# Side-chain changes in a minibinder against a Mycena ricin B lectin domain-containing protein

The target was a ricin B lectin domain-containing protein from Mycena.

Target sequence: MQLISNLSAAVTAATFLRILDFSKQNGFDLANGGCTDLTPVQSFAVAPVLNQRWTMTGGPTVFNIVSTCNTFLTYPGAQSGAIALRSQATTRSTATNWTVSLVNPAVSTGPWTIIDAVTNTALTSWDRHPDSALPDAPITLEERNATDTRQQFWFATF

Starting minibinder sequence: MKIKFTEEELKVLKKYFRPRIDHLIARLEDPEFDVDDPYFIATLNAMAKIFGAPELHDLIKGFEEGILTKEEVKEKAKELLEELKKEI

Folding the sequences together gives this model.
Amino acid sequence: MQLISNLSAAVTAATFLRILDFSKQNGFDLANGGCTDLTPVQSFAVAPVLNQRWTMTGGPTVFNIVSTCNTFLTYPGAQSGAIALRSQATTRSTATNWTVSLVNPAVSTGPWTIIDAVTNTALTSWDRHPDSALPDAPITLEERNATDTRQQFWFATF
Amino acid sequence: MKIKFTEEELKVLKKYFRPRIDHLIARLEDPEFDVDDPYFIATLNAMAKIFGAPELHDLIKGFEEGILTKEEVKEKAKELLEELKKEI
């Protein structure tokens, strides 16, 4: 697993990616590999499964993020101007624009923020709660907080 | 607010989101559970957005602003989550 240091180059090469939380122990996971609208994109322990394989299109700073189902990372109602704050990440058949930026521009490997280009809200990953019987945690859109490592991600080769 | 879901969307809601609602309700019935848990608050807010249930969002906002007590949040959150289960 190798950290990406040039997203535009990875897009041009059609590189398959993981999107990892700050700890690198969890990644963006398409729940059960579902291809239907509203399928959750969740925080799940890193595993060698296509549910955790992503590609990107666009650039150099605004991207679409594409699942193994060729569906797009989004949140409910994004296409209709819904309020993003506190929404859970899902997938849908139409694209949503994400502004992807280095936390520290001097460190090209990351971490990165992933921001809804329309509402300026940040994707935020949660750890699985220790008291939860559920195997996953939500990924939500929250107010930007530059010191919140839950809003800081790594792109790596799949 | 009533949200209409397609048949396919209802399958997703029932498969993936209803177990989260069941878990939240079970946690709220535990007298030792602390509703000030950031994971609980984030999950409740996410459910409010998915189901278009602004009452859940307002509940958490009231708690964060000090308008509602922990006990009021527990009682109201359970009632609202039970109602949401009926929609799916």
């Amino acid at each position: 697993m190798q950290l990406i240091s040039n997203l535009s180059a990875a897009v041009t090469a059609a590189t398959f990616l993981r999107i990892l939380d700050f700890s690198k122990q969890n990644g963006f996971d398409l729940a059960n590999g579902g291809c239907t609208d509203l399928t959750p994109v969740q925080s799940f322990a890193v595993a060698p499964v296509l549910n955790q394989r992503w590609t990107m299109t666009g650039g150099p700073t605004v991207f679409n993020i594409v699942s193994t189902c060729n569906t797009f990372l989004t949140y409910p109602g994004a296409q209709s101007g819904a309020i993003a704050l506190r929404s859970q990440a899902t997938t849908r058949s139409t694209a949503t624009n994400w502004t992807v930026s280095l936390v520290n521009p001097a460190v090209s490997t990351g971490p990165w923020t992933i921001i809804d280009a329309v509402t300026n809200t940040a994707l935020t990953s949660w750890d699985r709660h220790p008291d939860s019987a559920l195997p996953d945690a939500p990924i939500t859109l929250e107010e930007r907080n530059a010191t919140d490592t839950r809003q800081q991600f790594w792109f790596a080769t799949f | 607010m009533k949200i209409k879901f397609t048949e396919e969307e209802l399958k997703v809601l029932k498969k993936y989101f209803r177990p989260r609602i069941d878990h939240l309700i079970a946690r709220l019935e535990d007298p030792e559970f602390d509703v000030d848990d950031p994971y609980f608050i984030a999950t409740l807010n996410a459910m409010a957005k998915i189901f278009g249930a602004p009452e859940l969002h307002d509940l958490i906002k009231g708690f964060e602003e000090g308008i509602l007590t922990k006990e009021e949040v527990k009682e109201k959150a359970k009632e609202l989550l039970e109602e949401l289960k009926k929609e799916i």

All structures and outcomes described here were predicted by a model, and none was tested experimentally.

## The first helix

The first candidate changed binder Glu9 to Asp and Tyr16 to Phe. Its predicted affinity was lower than that of the parent sequence, meaning the best design so far, here the starting one. Glu9 had rested against target Leu38, near the like-charged Asp37, and Tyr16 against target Ala31, Asn32 and Pro40. The variant could not be placed reliably on the target, and the effects of shortening the acid and removing the hydroxyl could not be separated.

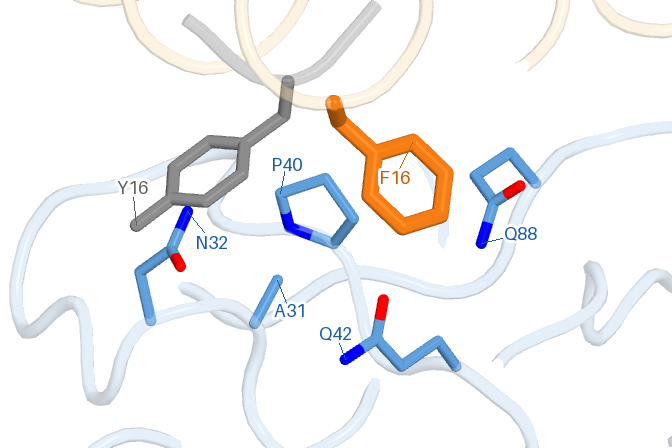
Binder Tyr16 to Phe near target Ala31, Pro40 and Gln42, with the old side chain in gray, the new one in orange and target residues in blue. The close-ups each come from a single predicted structure, whose polar contacts are dashed; the discussion ignores those that don't recur across predictions.

The Phe17 to Met variant was predicted to be a worse binder than the parent sequence. The phenyl ring had lain against target Pro40 and Gln88, and no dependable binding mode emerged without it. Methionine is also hydrophobic, so the site may have needed the flat, rigid shape of a ring.

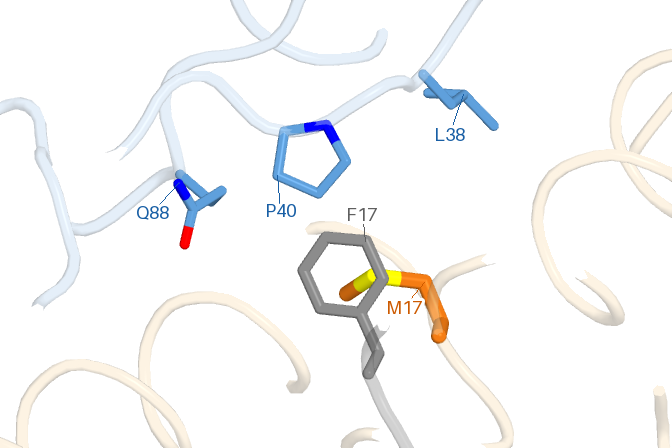
Binder Phe17 to Met beside target Leu38, Pro40 and Gln88.

## Both helices and the loop between them

It seemed from the modelling that a candidate changing Glu9 to Tyr, His23 to Lys, Tyr39 to Trp and Ala42 to Tyr bound less strongly than the parent sequence. Glu9 had contacted target Leu38, and His23 target Ser132 and Leu134. On the second helix, Tyr39 had met target His129, Ala137 and Pro138, while Ala42 faced target Trp126. Larger rings may have crowded this surface, but the complex was too uncertain to single out a cause.

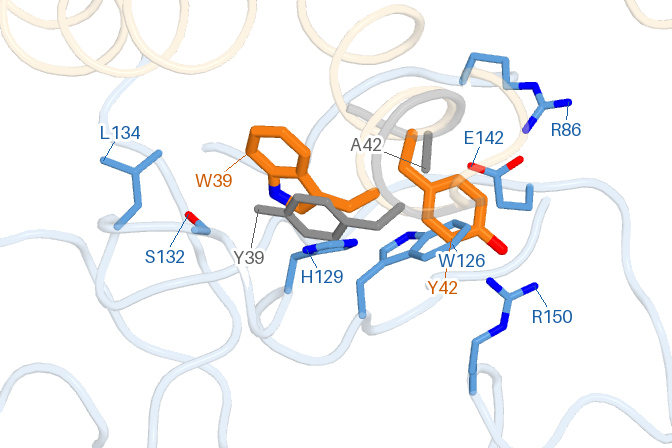
Binder Tyr39 to Trp and Ala42 to Tyr, overlaid on the parent's pose near target Arg86, Trp126 and His129.

Changing binder Asp37 to Gly and Ala46 to Leu left the predicted advantage with the parent sequence. Asp37, in the connecting loop, had only grazed target His129, and Ala46, on the second helix, had lain just within reach of target Arg86, Gln88 and Thr140. The variant had no well-defined placement. Glycine may have loosened the loop, or leucine may have lacked room.

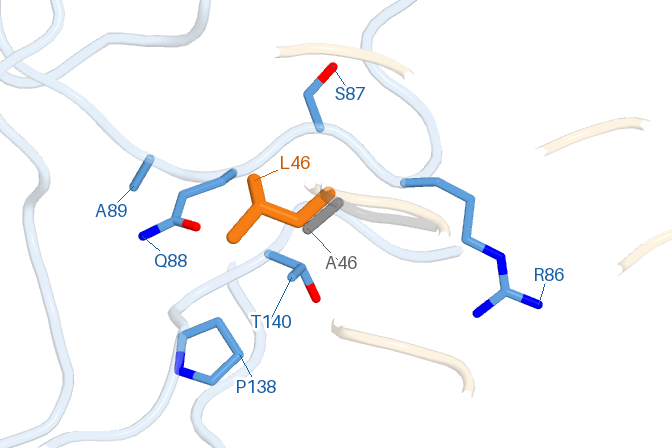
Binder Ala46 to Leu, overlaid on the parent's pose near target Arg86, Gln88 and Thr140.

Against the target, the His23 to Thr variant was predicted to perform worse than the parent sequence. Histidine had reached from the first helix to target Ser132 and Leu134, whereas the contacts of threonine could not be established. In this background, the binder may have depended on the reach of the imidazole ring.

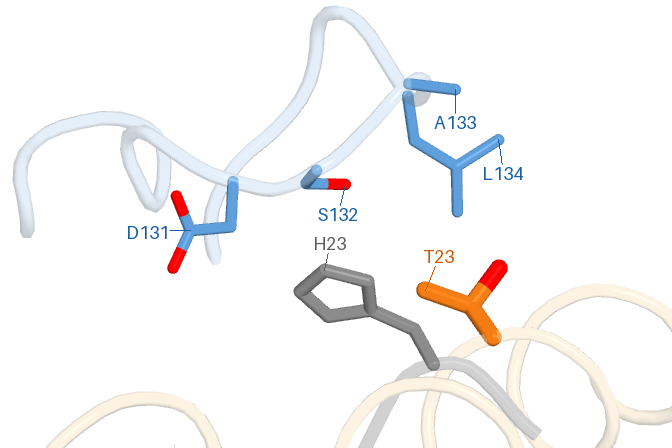
Binder His23 to Thr beside target Ser132, Ala133 and Leu134.

The next candidate combined Phe5 to Tyr, Glu8 to Leu, Arg20 to Glu and His23 to Lys. Relative to the parent sequence, its computed affinity was lowered, and no convincing complex formed. Near the binder's N-terminus, Phe5 had contacted target Leu38 and Glu8 had brushed target Thr36. Arg20 and His23 had both met target Leu134, with Arg20 also forming a salt bridge to target Asp136. Replacing that ion pair with opposed acids was a plausible, though not isolated, cause.

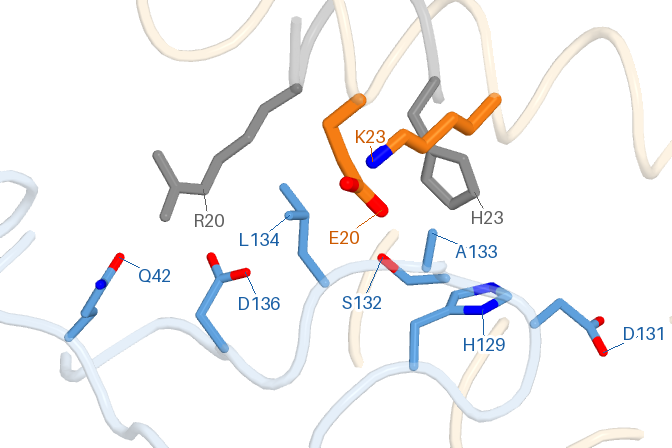
Binder Arg20 to Glu and His23 to Lys near target Ser132, Leu134 and Asp136.

A variant changing binder Tyr16 to Leu and Asp37 to Ser was a poorer predicted binder than the parent sequence. It gave up the ring that had covered target Ala31, Asn32 and Pro40, along with the loop acid near target His129. The ring seemed the greater sacrifice, although no reliable structure was available to support this.

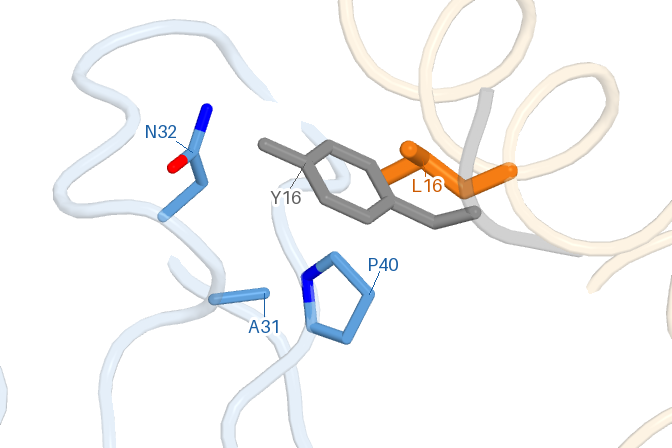
Binder Tyr16 to Leu, overlaid on the parent's pose near target Ala31, Asn32 and Pro40.

The Tyr16 to Trp variant appeared, in the model, to bind less strongly than the parent sequence. With an indole replacing the phenol that had met target Ala31, Asn32 and Pro40, the binder's position became uncertain. Together with the Phe and Leu candidates, which carried other changes too, this suggested a preference for tyrosine's combination of size and hydroxyl group.

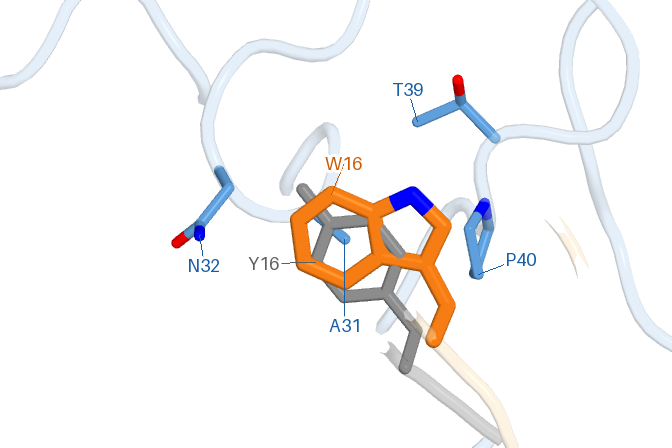
Binder Tyr16 to Trp beside target Ala31, Asn32, Thr39 and Pro40.

## The surfaces around target Asp131 and Ser87

When Arg27 to Met and Lys49 to Leu were set together against the parent sequence, the predicted advantage went to the variant, and both changes were carried forward. On the first helix, Arg27 had formed a salt bridge with target Asp131, whereas Met27 lay against target His129. On the second, Leu49 kept lysine's contacts with target Arg86 and Ser87, perhaps benefiting from the removal of a positive charge beside an arginine. Elsewhere, binder Tyr16 gained a hydrogen bond to target Asp136, while binder Phe17 lost touch with target Pro40. Neither change could be credited alone.

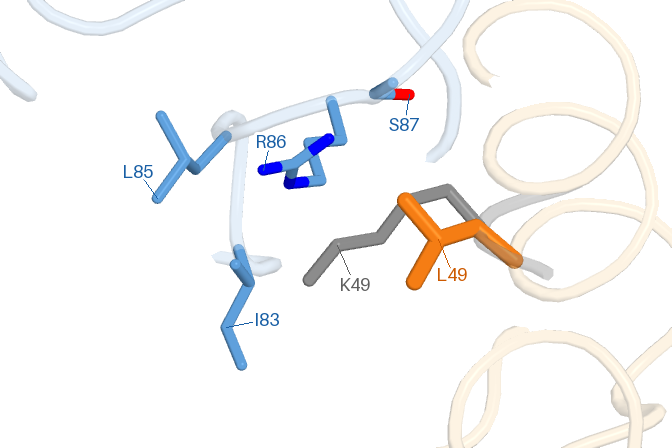
Binder Lys49 to Leu near target Ile83, Arg86 and Ser87.

The Leu49 to Ala variant performed far better in the prediction than the parent sequence and replaced it. Alanine retained the contact with target Ser87 but not with Arg86, and binder Phe33 parted from target His129. These losses did not explain the gain. A smaller side chain may have let the helix settle differently in this particular background.

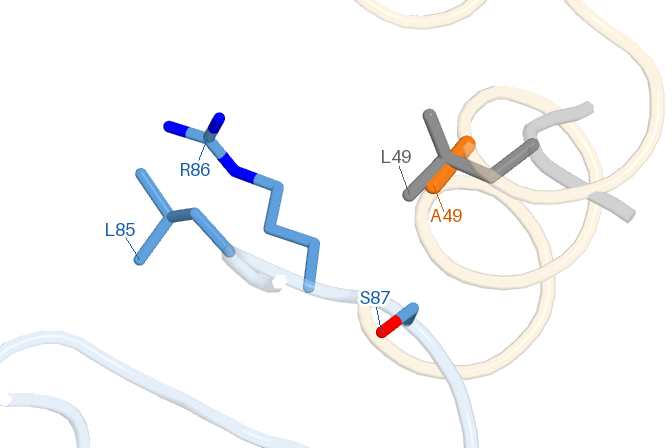
Binder Leu49 to Ala near target Leu85, Arg86 and Ser87.

## The second helix and target Arg86 to Gln88

Another candidate changed Glu7 to Pro and Ala46 to Ser. Its predicted affinity fell far below that of the parent sequence. Position 7, early in the first helix, made no lasting target contact with either residue. Where alanine had made only glancing contact, Ser46 pressed against target Gln88 and formed a hydrogen bond between its backbone and that of target Arg86. However, binder Ile3 left target Pro76, binder Glu9 lost its salt bridge to target Arg92, and binder Tyr16 lost its hydrogen bond to target Gln42. These distant losses may have outweighed the local gain.

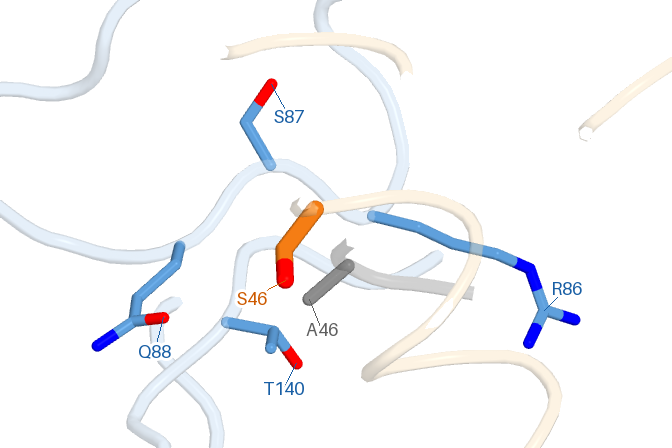
Binder Ala46 to Ser beside target Arg86, Gln88 and Thr140.

The variant carrying Leu13 to Ile, Tyr39 to Glu, Ala42 to Glu and Ala46 to Gln was predicted to be a far worse binder than the parent sequence. Leu13 had contacted target Leu38, Tyr39 had nestled among target Arg128, His129, Ala137 and Pro138, and Ala42 had faced target Trp126. No credible arrangement remained. Burying carboxylates is costly, and glutamine may have been too large at position 46, but the individual effects were unresolved.

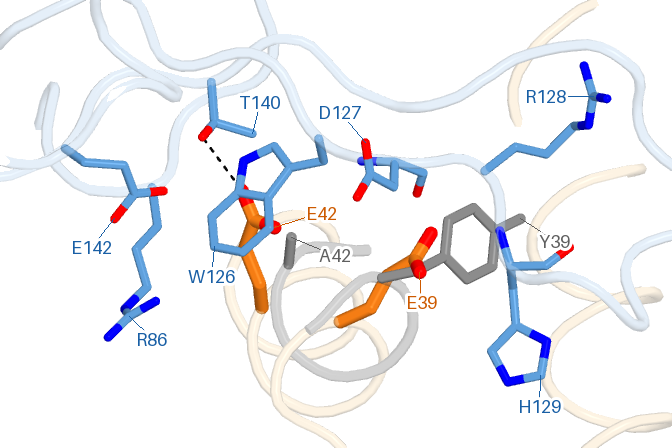
Binder Tyr39 to Glu and Ala42 to Glu near target Trp126, Arg128 and His129.

It seemed that the variant with Ala46 to Ser and Ala49 to Leu bound less strongly in the model than the parent sequence. Ser46 hydrogen-bonded to the target backbone at Arg86 and Gln88, and Leu49, like alanine, touched target Ser87. Although binder Phe17 regained target Pro40, the links to target Pro76, Arg92 and Gln42 again disappeared.

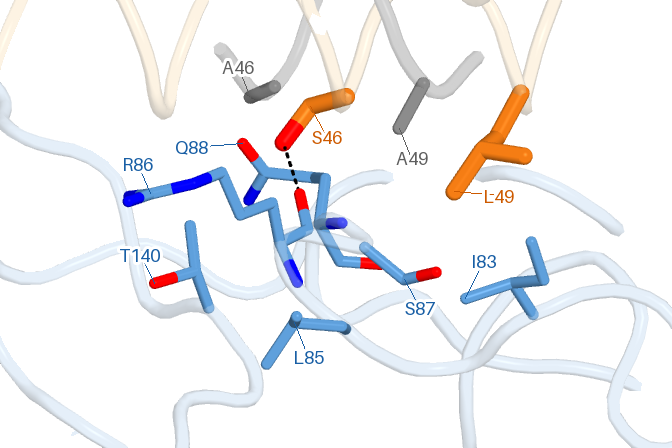
Binder Ala46 to Ser and Ala49 to Leu near target Ile83, Arg86, Ser87 and Gln88.

Comparing Ala46 to Ser alone with the parent sequence gave a large predicted advantage to the parent. Ser46 again engaged target Gln88 and the backbone of Arg86, and the binder shifted. Its Val12 came against target Thr36 and Leu38, its Tyr16 switched a hydrogen bond from target Gln42 to Asn32, and the links to target Pro76 and Arg92 broke. Serine was therefore sufficient for the loss, probably by drawing the binder out of a more favorable alignment. The milder decline alongside Leu49 suggested that positions 46 and 49 were coupled.

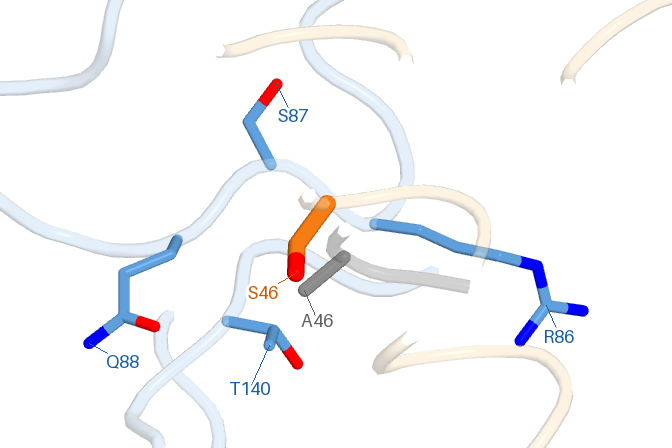
Binder Ala46 to Ser with target Arg86, Ser87, Gln88 and Thr140.

## The target loops around Ile83 and His129

A candidate combining Glu7 to Pro, His23 to Thr, Ala49 to Leu and Gly52 to Asp was predicted to perform far better than the parent sequence, and all four changes were kept. Positions 7 and 52 had no persistent target contact before or after. Thr23 touched only target Ser132, giving up histidine's hydrogen bond to it and its contacts with Ala133 and Leu134. Leu49 reached target Ile83 as well as Ser87. The binder's N-terminus also gained contacts, with Met1 and Ile3 against target Ile83 and a backbone hydrogen bond joining Lys4 to target Ser80.

This hydrophobic cluster may have driven the improvement, but no single change could be credited. Thr23 and Leu49 had each been the poorer option in an earlier direct comparison, so either their effects depended on context or the other changes outweighed them.

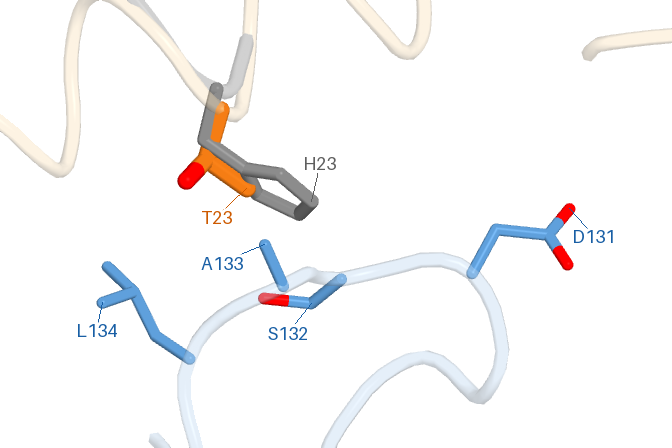
Binder His23 to Thr with target Asp131, Ser132, Ala133 and Leu134.

The next candidate changed Phe17 to Met, Arg20 to Glu, Pro38 to Ser and Ala42 to Asp. Relative to the parent sequence, its expected affinity was greatly lowered, and its placement was unreliable. Phe17 had contacted target Gln88, Arg20 had paired with target Asp136, and Pro38 and Ala42 had both rested on target Trp126. Charge repulsion, the missing phenyl ring and polar groups against the indole could all have contributed.

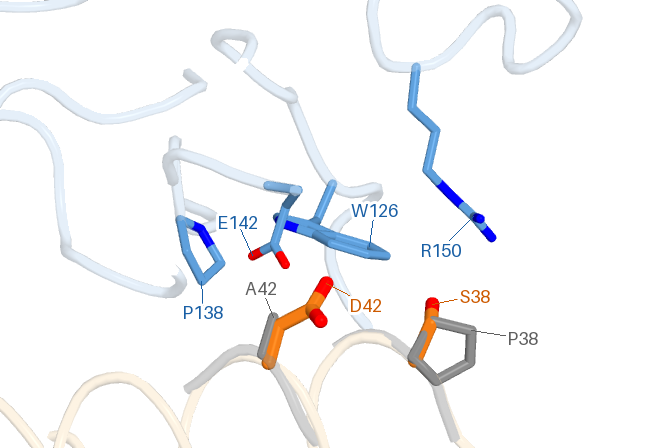
Binder Ala42 to Asp and Pro38 to Ser, overlaid on the parent's pose near target Trp126, Pro138 and Glu142.

The variant with Asp30 to Ala and Phe33 to Leu was a far worse predicted binder than the parent sequence. In the loop after the first helix, Asp30 had sat near the like-charged target Asp131, and Phe33 against target His129. Their replacements scarcely reached these partners. Farther away, binder Ile3 lost target Gly77 and Ile83, and binder Lys4 lost its hydrogen bond to target Ser80. Any relief of repulsion was apparently outweighed by poorer packing or an altered loop shape.

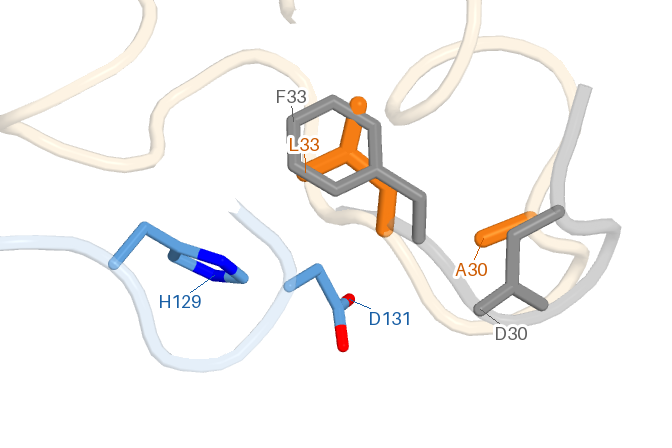
Binder Asp30 to Ala and Phe33 to Leu beside target His129 and Asp131.

## The interface as a whole

The best design carried Glu7 to Pro, His23 to Thr, Arg27 to Met, Lys49 to Leu and Gly52 to Asp. It was predicted to bind far better than the starting design, with a confidently modelled interface.

Final sequence: MKIKFTPEELKVLKKYFRPRIDTLIAMLEDPEFDVDDPYFIATLNAMALIFDAPELHDLIKGFEEGILTKEEVKEKAKELLEELKKEI

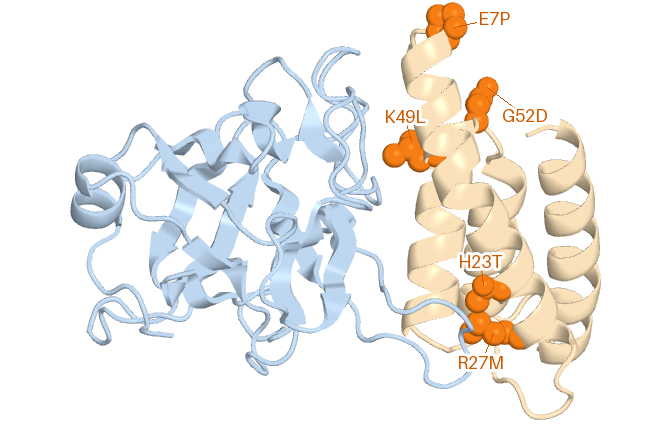
The final complex, with the target in pale blue, the binder in pale orange and side chains differing from the start as orange spheres.

The predictions favored hydrophobic side chains at binder positions 1, 3, 5 and 13, covering target Ile83, Pro76 and Leu38. Along the first helix, they favored keeping Tyr16 for hydrogen bonds to target Gln42 and Asp136, Phe17 against target Gln88, and Glu9 and Arg20 for salt bridges to target Arg92 and Asp136, respectively. Target His129 was best served by nonpolar or aromatic neighbors, namely binder Met27, Phe33 and Tyr39, and target Trp126 by the binder's compact Pro38 and Ala42. Binder position 49 suited a nonpolar residue, although the choice of Ala or Leu, like that of His or Thr at position 23, appeared to depend on the surrounding sequence.

The predictions argued against replacing binder Tyr16 or Phe17 and against enlarging Ala46, even to a serine that added hydrogen bonding. On the weaker evidence of combined changes, they also disfavored acids at binder positions 20, 39 and 42, bulkier rings at 39 and 42, and trimming Asp30 and Phe33 together.